# Reading the interface between a minibinder and a DUF4376 protein

The target is a DUF4376 domain-containing protein from Mycobacteriaceae: MWGLDAGVAVTDEQLPEEGAIPTVAEWSADGALMVAVDWQGEGLQVQLEPEVTRSWTAEILADRIMRLHRLALMRARAEQRQRVIEEYGTALPTTPGWPSLTDVDEYRHTIDF

The starting design is a 74-residue minibinder: MSVKEKADRLRPAFEKAAREKGFDEEKTKVGVLLTRNSIEEGDERAAREFFVTFLQMAGLTEEEANKIFDAALS

Backbone model:
């Protein structure tokens, strides 16, 4: 049943289940850490290989998860922006934080792990 | 509720739930840090997602973890 979700008005435009909202995964260079998320910031997945918890302090690991999460979210939103443009030929929602693919690539270059 | 109050409430709720499940101490620290850092950035949605995801790793259901999060901030 369609319900009124007061805190999720943006997601109401996604209510029709035409397709699952895709997650975007971002990986550390060695593949030992992965964070995935959709453009809404939901569907979060975090994969940690055992050697990561032995090699990195909790502080380093948390920082690296936060950075991959930001990258994954930026890319998910950039890809969603492109889908909207291709599908409707119109401006995206007015919410801030709709990065370009150039913005994503710039942030990716700061990721050195 | 201030950012500090939210963080101060979420930490013990997370730690208690994780401890009751015997969750790894280092992963517990990571979950606490991710939740706190997200709250400090003003992103409560991300804080909830990290909180819930790490408690699910500990063995809670998504529903149980969300209830603990909501109760902590109620």
């Amino acid at each position: 049943m369609w319900g009124l979700d007061a805190g999720v008005a943006v997601t109401d435009e996604q209510l029709p289940e035409e397709g699952a909202i895709p997650t975007v995964a971002e990986w550390s260079a060695d593949g030992a850490l992965m964070v995935a998320v959709d453009w809404q910031g939901e569907g979060l997945q975090v994969q940690l290989e055992p050697e990561v918890t032995r090699s990195w302090t909790a502080e380093i690991l948390a920082d690296r998860i936060m950075r991959l999460h930001r990258l994954a979210l930026m890319r998910a939103r950039a890809e969603q922006r492109q889908r909207v443009i291709e599908e409707y030929g119109t401006a995206l929602p007015t919410t801030p934080g709709w990065p370009s693919l150039t913005d994503v690539d710039e942030y990716r270059h700061t990721i050195d792990f | 509720m201030s950012v500090k109050e939210k963080a101060d409430r979420l930490r013990p709720a997370f730690e208690k739930a994780a401890r009751e499940k015997g969750f790894d101490e280092e992963k517990t620290k990571v979950g606490v840090l991710l939740t706190r850092n997200s709250i400090e950035e003003g992103d409560e949605r991300a804080a909830r997602e990290f909180f819930v995801t790490f408690l699910q790793m500990a063995g809670l259901t998504e529903e149980e973890a969300n209830k603990i999060f909501d109760a902590a901030l109620s």

The target's site has a helical part, including Ala58, Glu59, Leu61, Ala62, Ile65, Met66 and His69. Alongside lie Gly41, Glu42 and Leu44 in a loop, and Val46 and Leu48 in a strand. The binder faces this surface with its second and third helices.

The structures and binding effects described here are all model predictions, and experiments might show something different. Each variant makes one replacement in the working design, the best so far, and is compared with it.

## The facing sides of helices 2 and 3

What happens when L33E puts an acidic side chain on binder helix 2?

Result: Computed binding goes down sharply. Binder Leu33 rests against the target's Ala58, Glu59 and Ala62, whereas the Glu33 variant cannot be placed reliably. A carboxylate is probably ill suited to lying over alanine methyl groups and beside another negative charge.

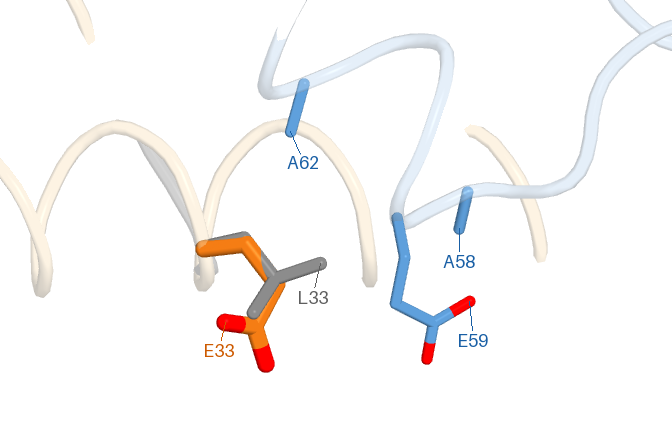
L33E is laid onto the earlier pose near target Ala58, Glu59 and Ala62, with the old side chain gray, the new one orange and target residues blue. Throughout, dashed lines are the polar contacts of just the one model drawn; the text goes by what most predictions agree on, which may be fewer bonds.

On helix 3, F50L exchanges an aromatic ring for a smaller hydrophobic group. How does it fare?

Result: This variant is much less likely to bind, by the model. Binder Phe50 spans target Leu44, Ile65, Met66 and His69, and with leucine no dependable arrangement emerges. Leucine may lack the breadth to bridge the target's loop and helix.

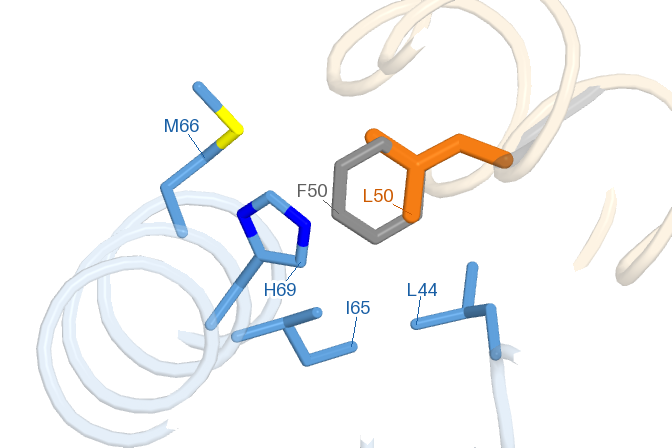
F50L is overlaid on the earlier pose beside target Leu44, Ile65, Met66 and His69.

One turn along, what does F54E do by replacing a ring with a charge?

Result: The predicted loss is large. Binder Phe54 covers Val46 on the target's strand, while the glutamate variant has an uncertain position. Valine's side chain offers a polar group nothing to pair with, which may explain the cost.

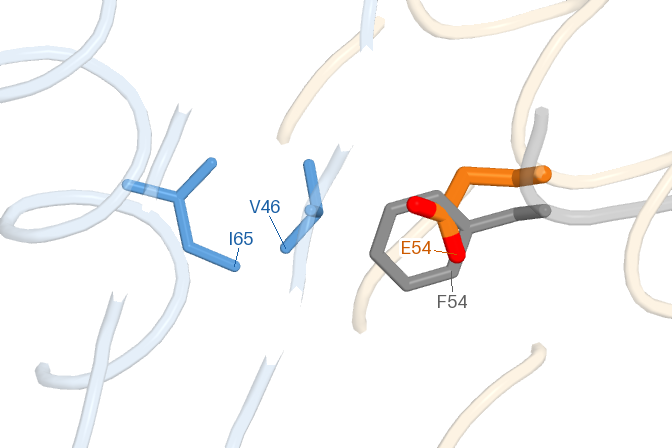
F54E is shown with target Val46 and Ile65.

Back on helix 2, how does the larger side chain of V30Y compare?

Result: Computed binding falls steeply. Binder Val30 nestles among target Ala58, Leu61 and Ala62, and with tyrosine the model finds no convincing fit. Alanines let helices approach closely, so there is probably little room for a ring.

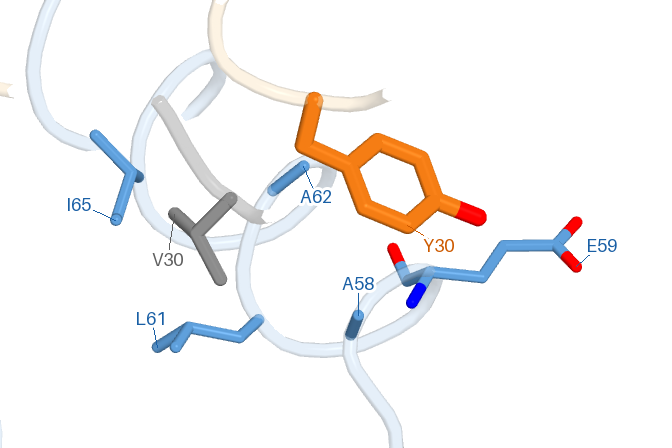
V30Y appears with target Ala58, Glu59, Leu61, Ala62 and Ile65.

R45Q makes a charged position on helix 3 neutral but still polar. What follows?

Result: By the model, binding becomes far less likely. Binder Arg45 forms a salt bridge with target Glu42, and the Gln45 variant cannot be located with confidence. Arginine's charge, its reach or both may help it engage this loop.

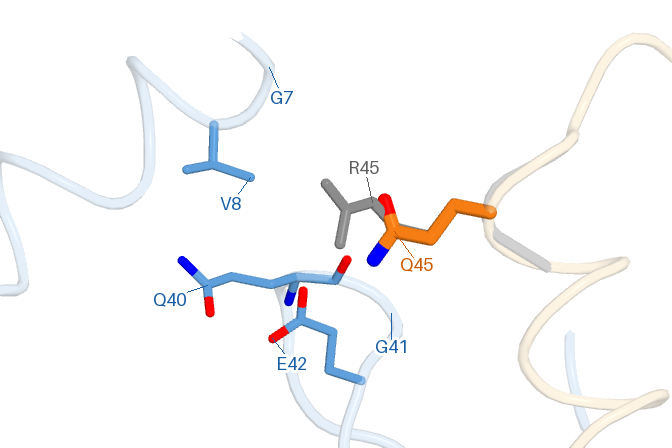
R45Q is laid onto the earlier pose near target Gln40, Gly41 and Glu42.

What about F50T, which puts a small, partly polar residue on helix 3?

Result: There is a large predicted loss. The contacts of binder Phe50 with target Leu44, Ile65, Met66 and His69 give way to a poorly defined complex. Taken with leucine, threonine suggests that this position needs a broad nonpolar surface.

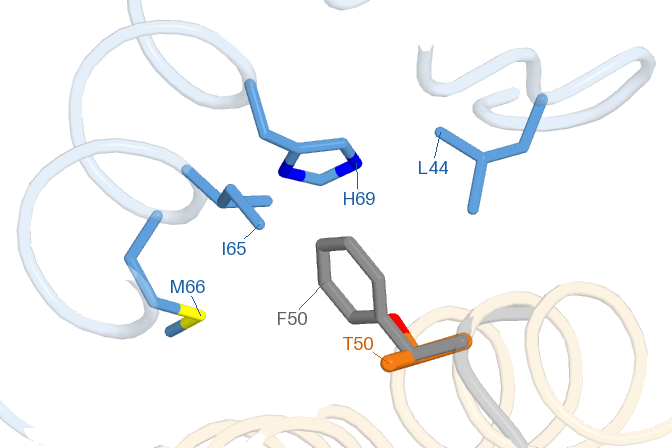
F50T is superimposed on the earlier pose with target Leu44, Ile65, Met66 and His69.

Farther along helix 3, M57L trades one hydrophobic residue for another. Does it matter?

Result: Computed binding drops a long way. Binder Met57 touches target Val46, but the leucine variant has no trustworthy placement. Methionine's flexible, unbranched chain may reach a spot that the shorter, forked leucine cannot.

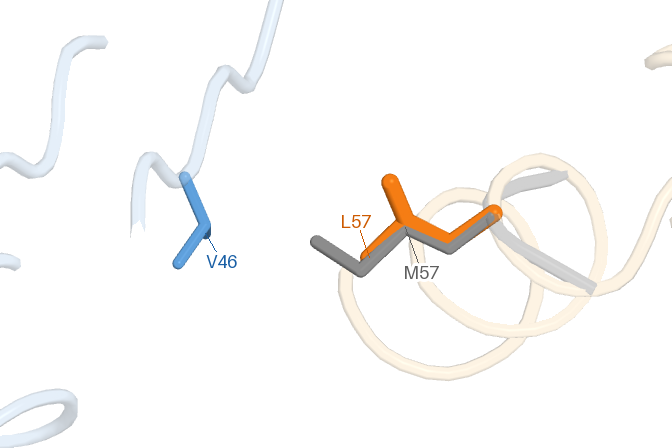
M57L is overlaid on the earlier pose next to target Val46.

How does helix 3 respond when F50W enlarges the ring?

Result: The predicted loss is again large. Binder Trp50 still meets target Leu44, Ile65 and His69, but misses Met66, and binder Glu49 parts from target Leu44. Since smaller and larger residues both fare poorly, the site seems to match phenylalanine's particular shape.

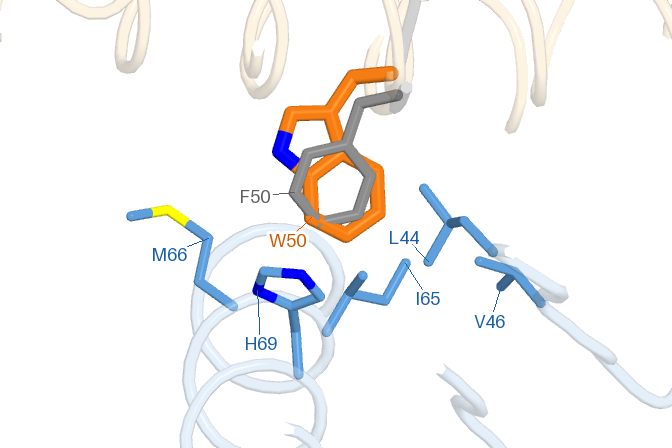
F50W is shown among target Leu44, Val46, Ile65, Met66 and His69.

## Around the target's Met66 and His69

The starting sequence is still the working design. What does S38E do by lengthening and charging a helix 2 side chain?

Result: Computed binding goes up, and S38E is carried forward. Binder Ser38 only grazes target Met66, whereas Glu38 lies against it. Binder Lys27 also gains contact with target Thr53. Glutamate's methylene groups may supply packing surface while its charged tip stays in water.

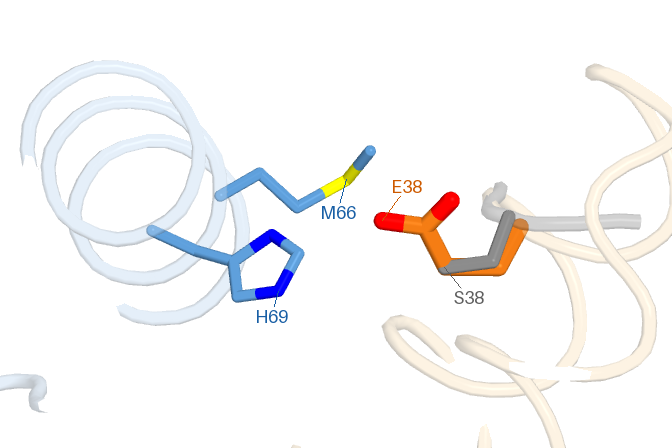
S38E appears beside target Met66 and His69.

At the same position, how does the nonpolar replacement E38V compare?

Result: The variant is far less likely to bind, by the model. Binder Val38 contacts target Met66 as Glu38 does, though binder Lys29 loses target Ala58. Touching Met66 is evidently not enough. Valine's shorter reach, lack of charge or lower preference for helices could be responsible.

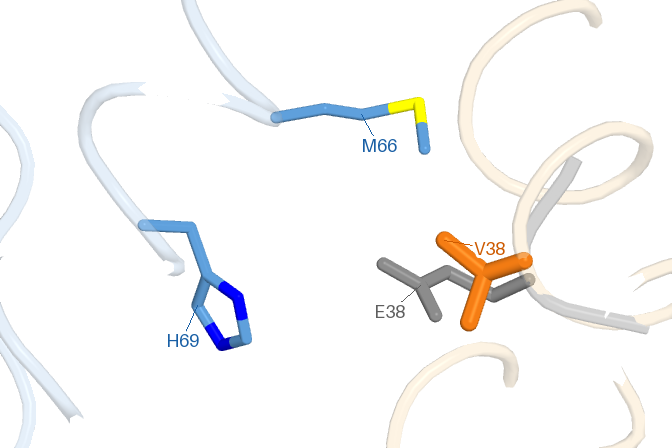
E38V is drawn with target Met66 and His69.

What comes of A46L, which extends a small nonpolar side chain on helix 3?

Result: It brings a predicted gain and joins S38E in the working design. Binder Ala46 has no consistent partner, while Leu46 reaches target His69. Meanwhile, binder Arg45 exchanges its salt bridge to target Glu42 for a hydrogen bond to the backbone of target Gly41. Covering the histidine ring plausibly helps, although the rearrangement at the loop may contribute.

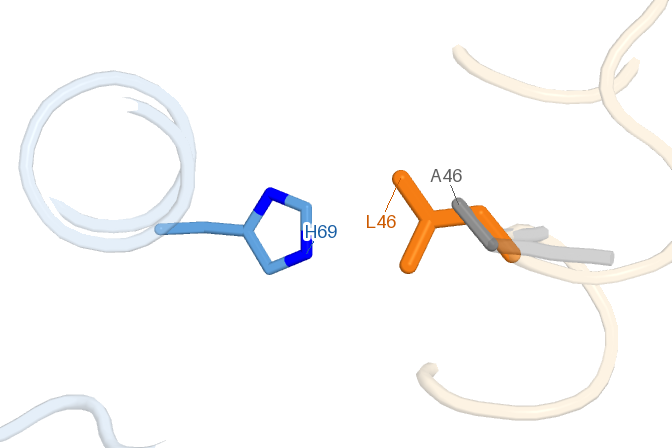
A46L is shown next to target His69.

## Along helix 2 and across to the strand

Early in helix 2, E26V replaces an acid with a branched hydrophobic residue. Which way does the prediction move?

Result: Computed binding goes down substantially. Either side chain touches target Thr53, while target Leu48 loses binder Lys27 and gains binder Met57. These contacts do not readily explain so large a change.

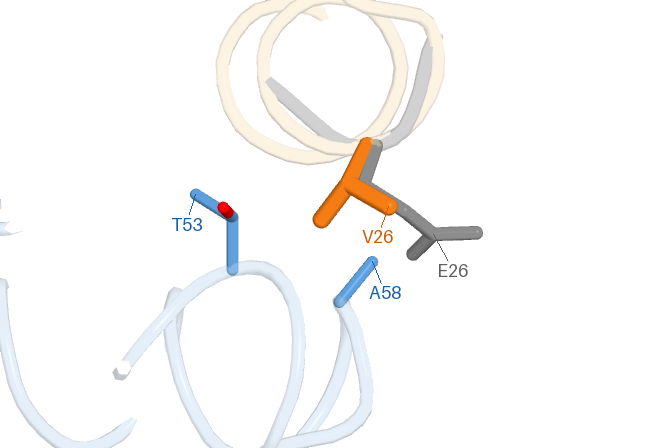
E26V appears with target Thr53 and Ala58.

What if L33V shortens a helix 2 side chain while keeping it nonpolar?

Result: Predicted binding is about the same, and the working design keeps Leu33. Binder Val33 retains target Glu59 and Ala62 but gives up Ala58, and binder Arg36 gains a salt bridge to target Glu59. The contrast with L33E suggests that nonpolar character matters more here than exact size, though the new bridge may offset some lost packing.

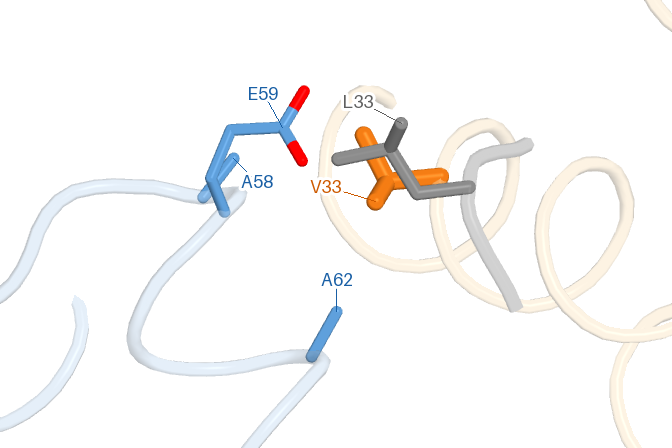
L33V is drawn against target Ala58, Glu59 and Ala62.

On helix 3, M57R keeps a long, flexible chain and adds a positive charge. What is the effect?

Result: The model makes binding much less likely. Binder Met57's packing against target Val46 is replaced by a hydrogen bond from Arg57 to that residue's backbone. The bond apparently does not repay the loss of nonpolar contact. Together with M57L, this points to a need for both methionine's shape and its hydrophobicity.

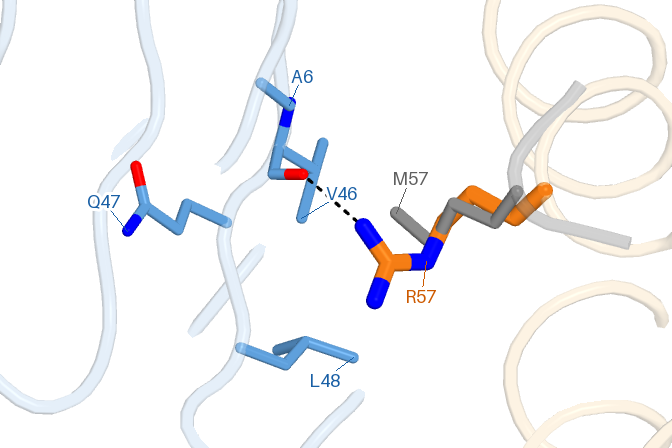
M57R is shown with target Ala6, Val46, Gln47 and Leu48.

With Glu38 and Leu46 now in the binder, how does V30Y behave on helix 2?

Result: It produces a large predicted loss. The binder adopts a different pose, in which Tyr30 contacts target Met66 and His69 and hydrogen-bonds to the histidine, away from Val30's seat on target Ala58, Leu61 and Ala62. This again suggests that tyrosine is too bulky for that seat. New contacts can be a sign of displacement.

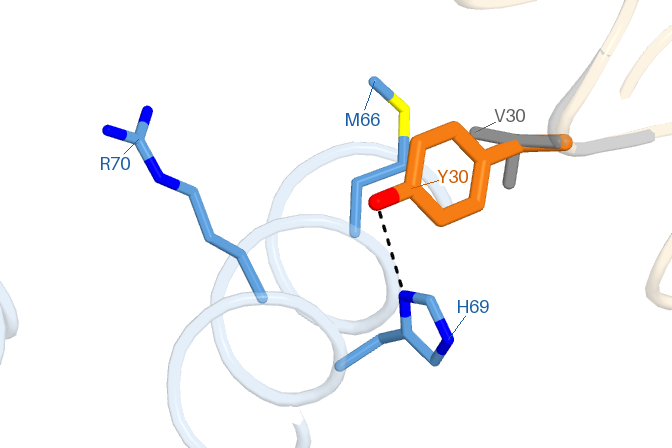
V30Y is shown near target Met66, His69 and Arg70, with the old binder laid onto the new pose.

Next door, K29R swaps one positive side chain for another. What changes?

Result: Computed binding holds roughly steady, so Lys29 stays. Both residues lean on target Ala58, probably through the hydrocarbon stem they have in common. Binder Arg45 returns from the target's Gly41 backbone to the Glu42 salt bridge, suggesting that either way of holding the loop can serve.

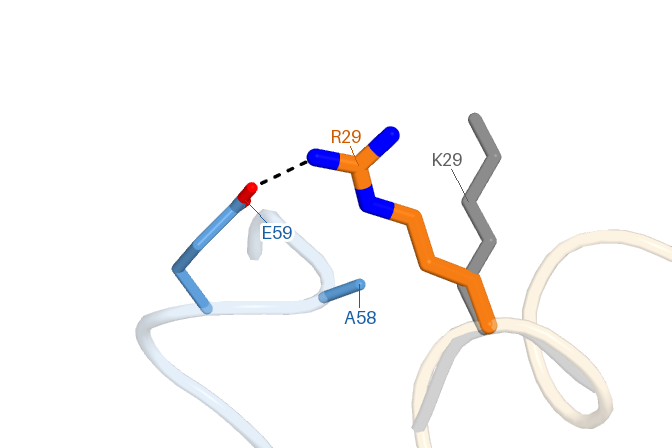
K29R appears beside target Ala58 and Glu59.

## The nonpolar face of helix 3

F54Y adds a single hydroxyl to a binder ring. How does that variant rank?

Result: It is much less likely to bind, by the model. Binder Phe54 sits against target Val46, but tyrosine leaves the binder's placement unresolved. As with glutamate here, a polar group may be unwelcome in nonpolar surroundings, and the added length could also crowd the site.

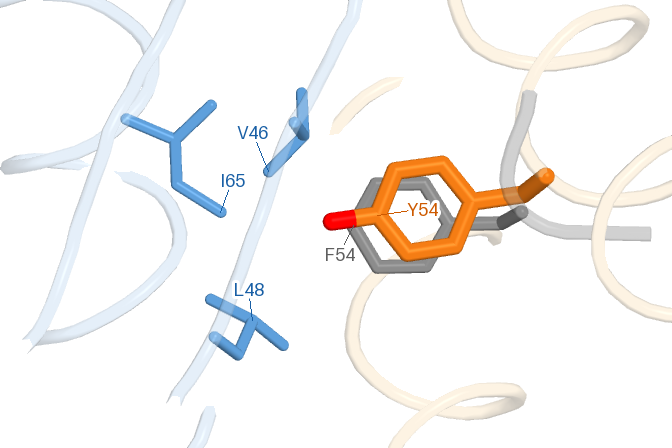
F54Y is drawn with target Val46, Leu48 and Ile65.

What happens when L46G removes a binder side chain altogether?

Result: Computed binding falls sharply. Binder Leu46 touches target His69, whereas Gly46 makes no lasting contact. Binder Arg45 also loses its hydrogen bond to target Gly41, and binder Met57 separates from target Val46. Glycine probably both removes packing and loosens the helix.

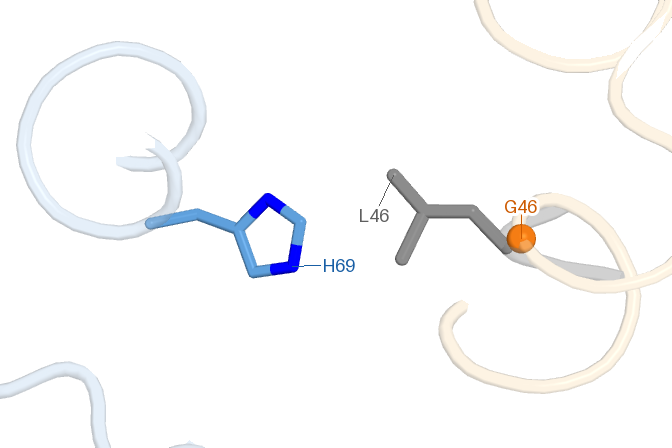
L46G is shown beside target His69.

## The interface as a whole

The best design of the series carries S38E and A46L and is far more likely to bind than the start, by the model. Its interface is predicted with confidence.

Its sequence is: MSVKEKADRLRPAFEKAAREKGFDEEKTKVGVLLTRNEIEEGDERLAREFFVTFLQMAGLTEEEANKIFDAALS

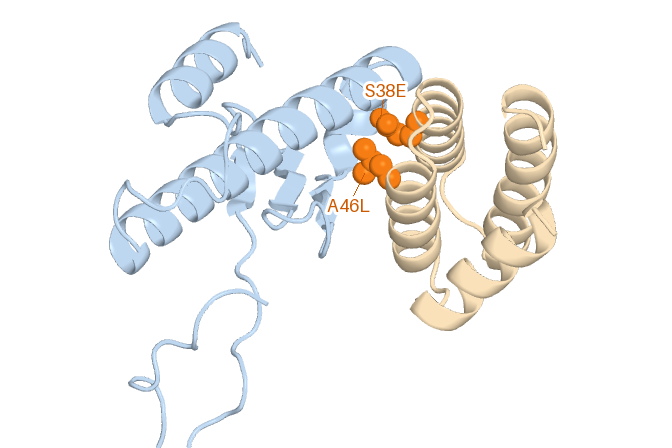
The whole final complex shows the target in pale blue and the binder in pale orange, with the side chains from S38E and A46L as orange spheres.

On binder helix 2, the predictions favor compact nonpolar residues facing the target's helix. Val30 and Leu33 cover the patch around target Ala58 and Ala62, with valine tolerated at 33, and binder Leu34 and Asn37 extend the contact to target Met66. Lysine and arginine both serve at binder position 29. Glutamate is preferred to valine at 26, and to serine or valine at 38. Glu38 is not among the final model's steady contacts, however, so its benefit may be partly indirect.

On binder helix 3, they favor Arg45 at the target's Gly41 and Glu42 loop, Leu46 against target His69, and Phe50 bridging target Leu44, Ile65 and His69. Binder Phe54 and Met57 supply the nonpolar cover for target Val46.

In the binder, the predictions argue against a bulky ring at 30, an acid at 33, a neutral glutamine at 45, a very small residue at 46, and polar or charged groups at 54 and 57. At 50 and 57, even the other hydrophobic residues tried bring large predicted losses, so this target appears to want a match in shape as well as chemistry.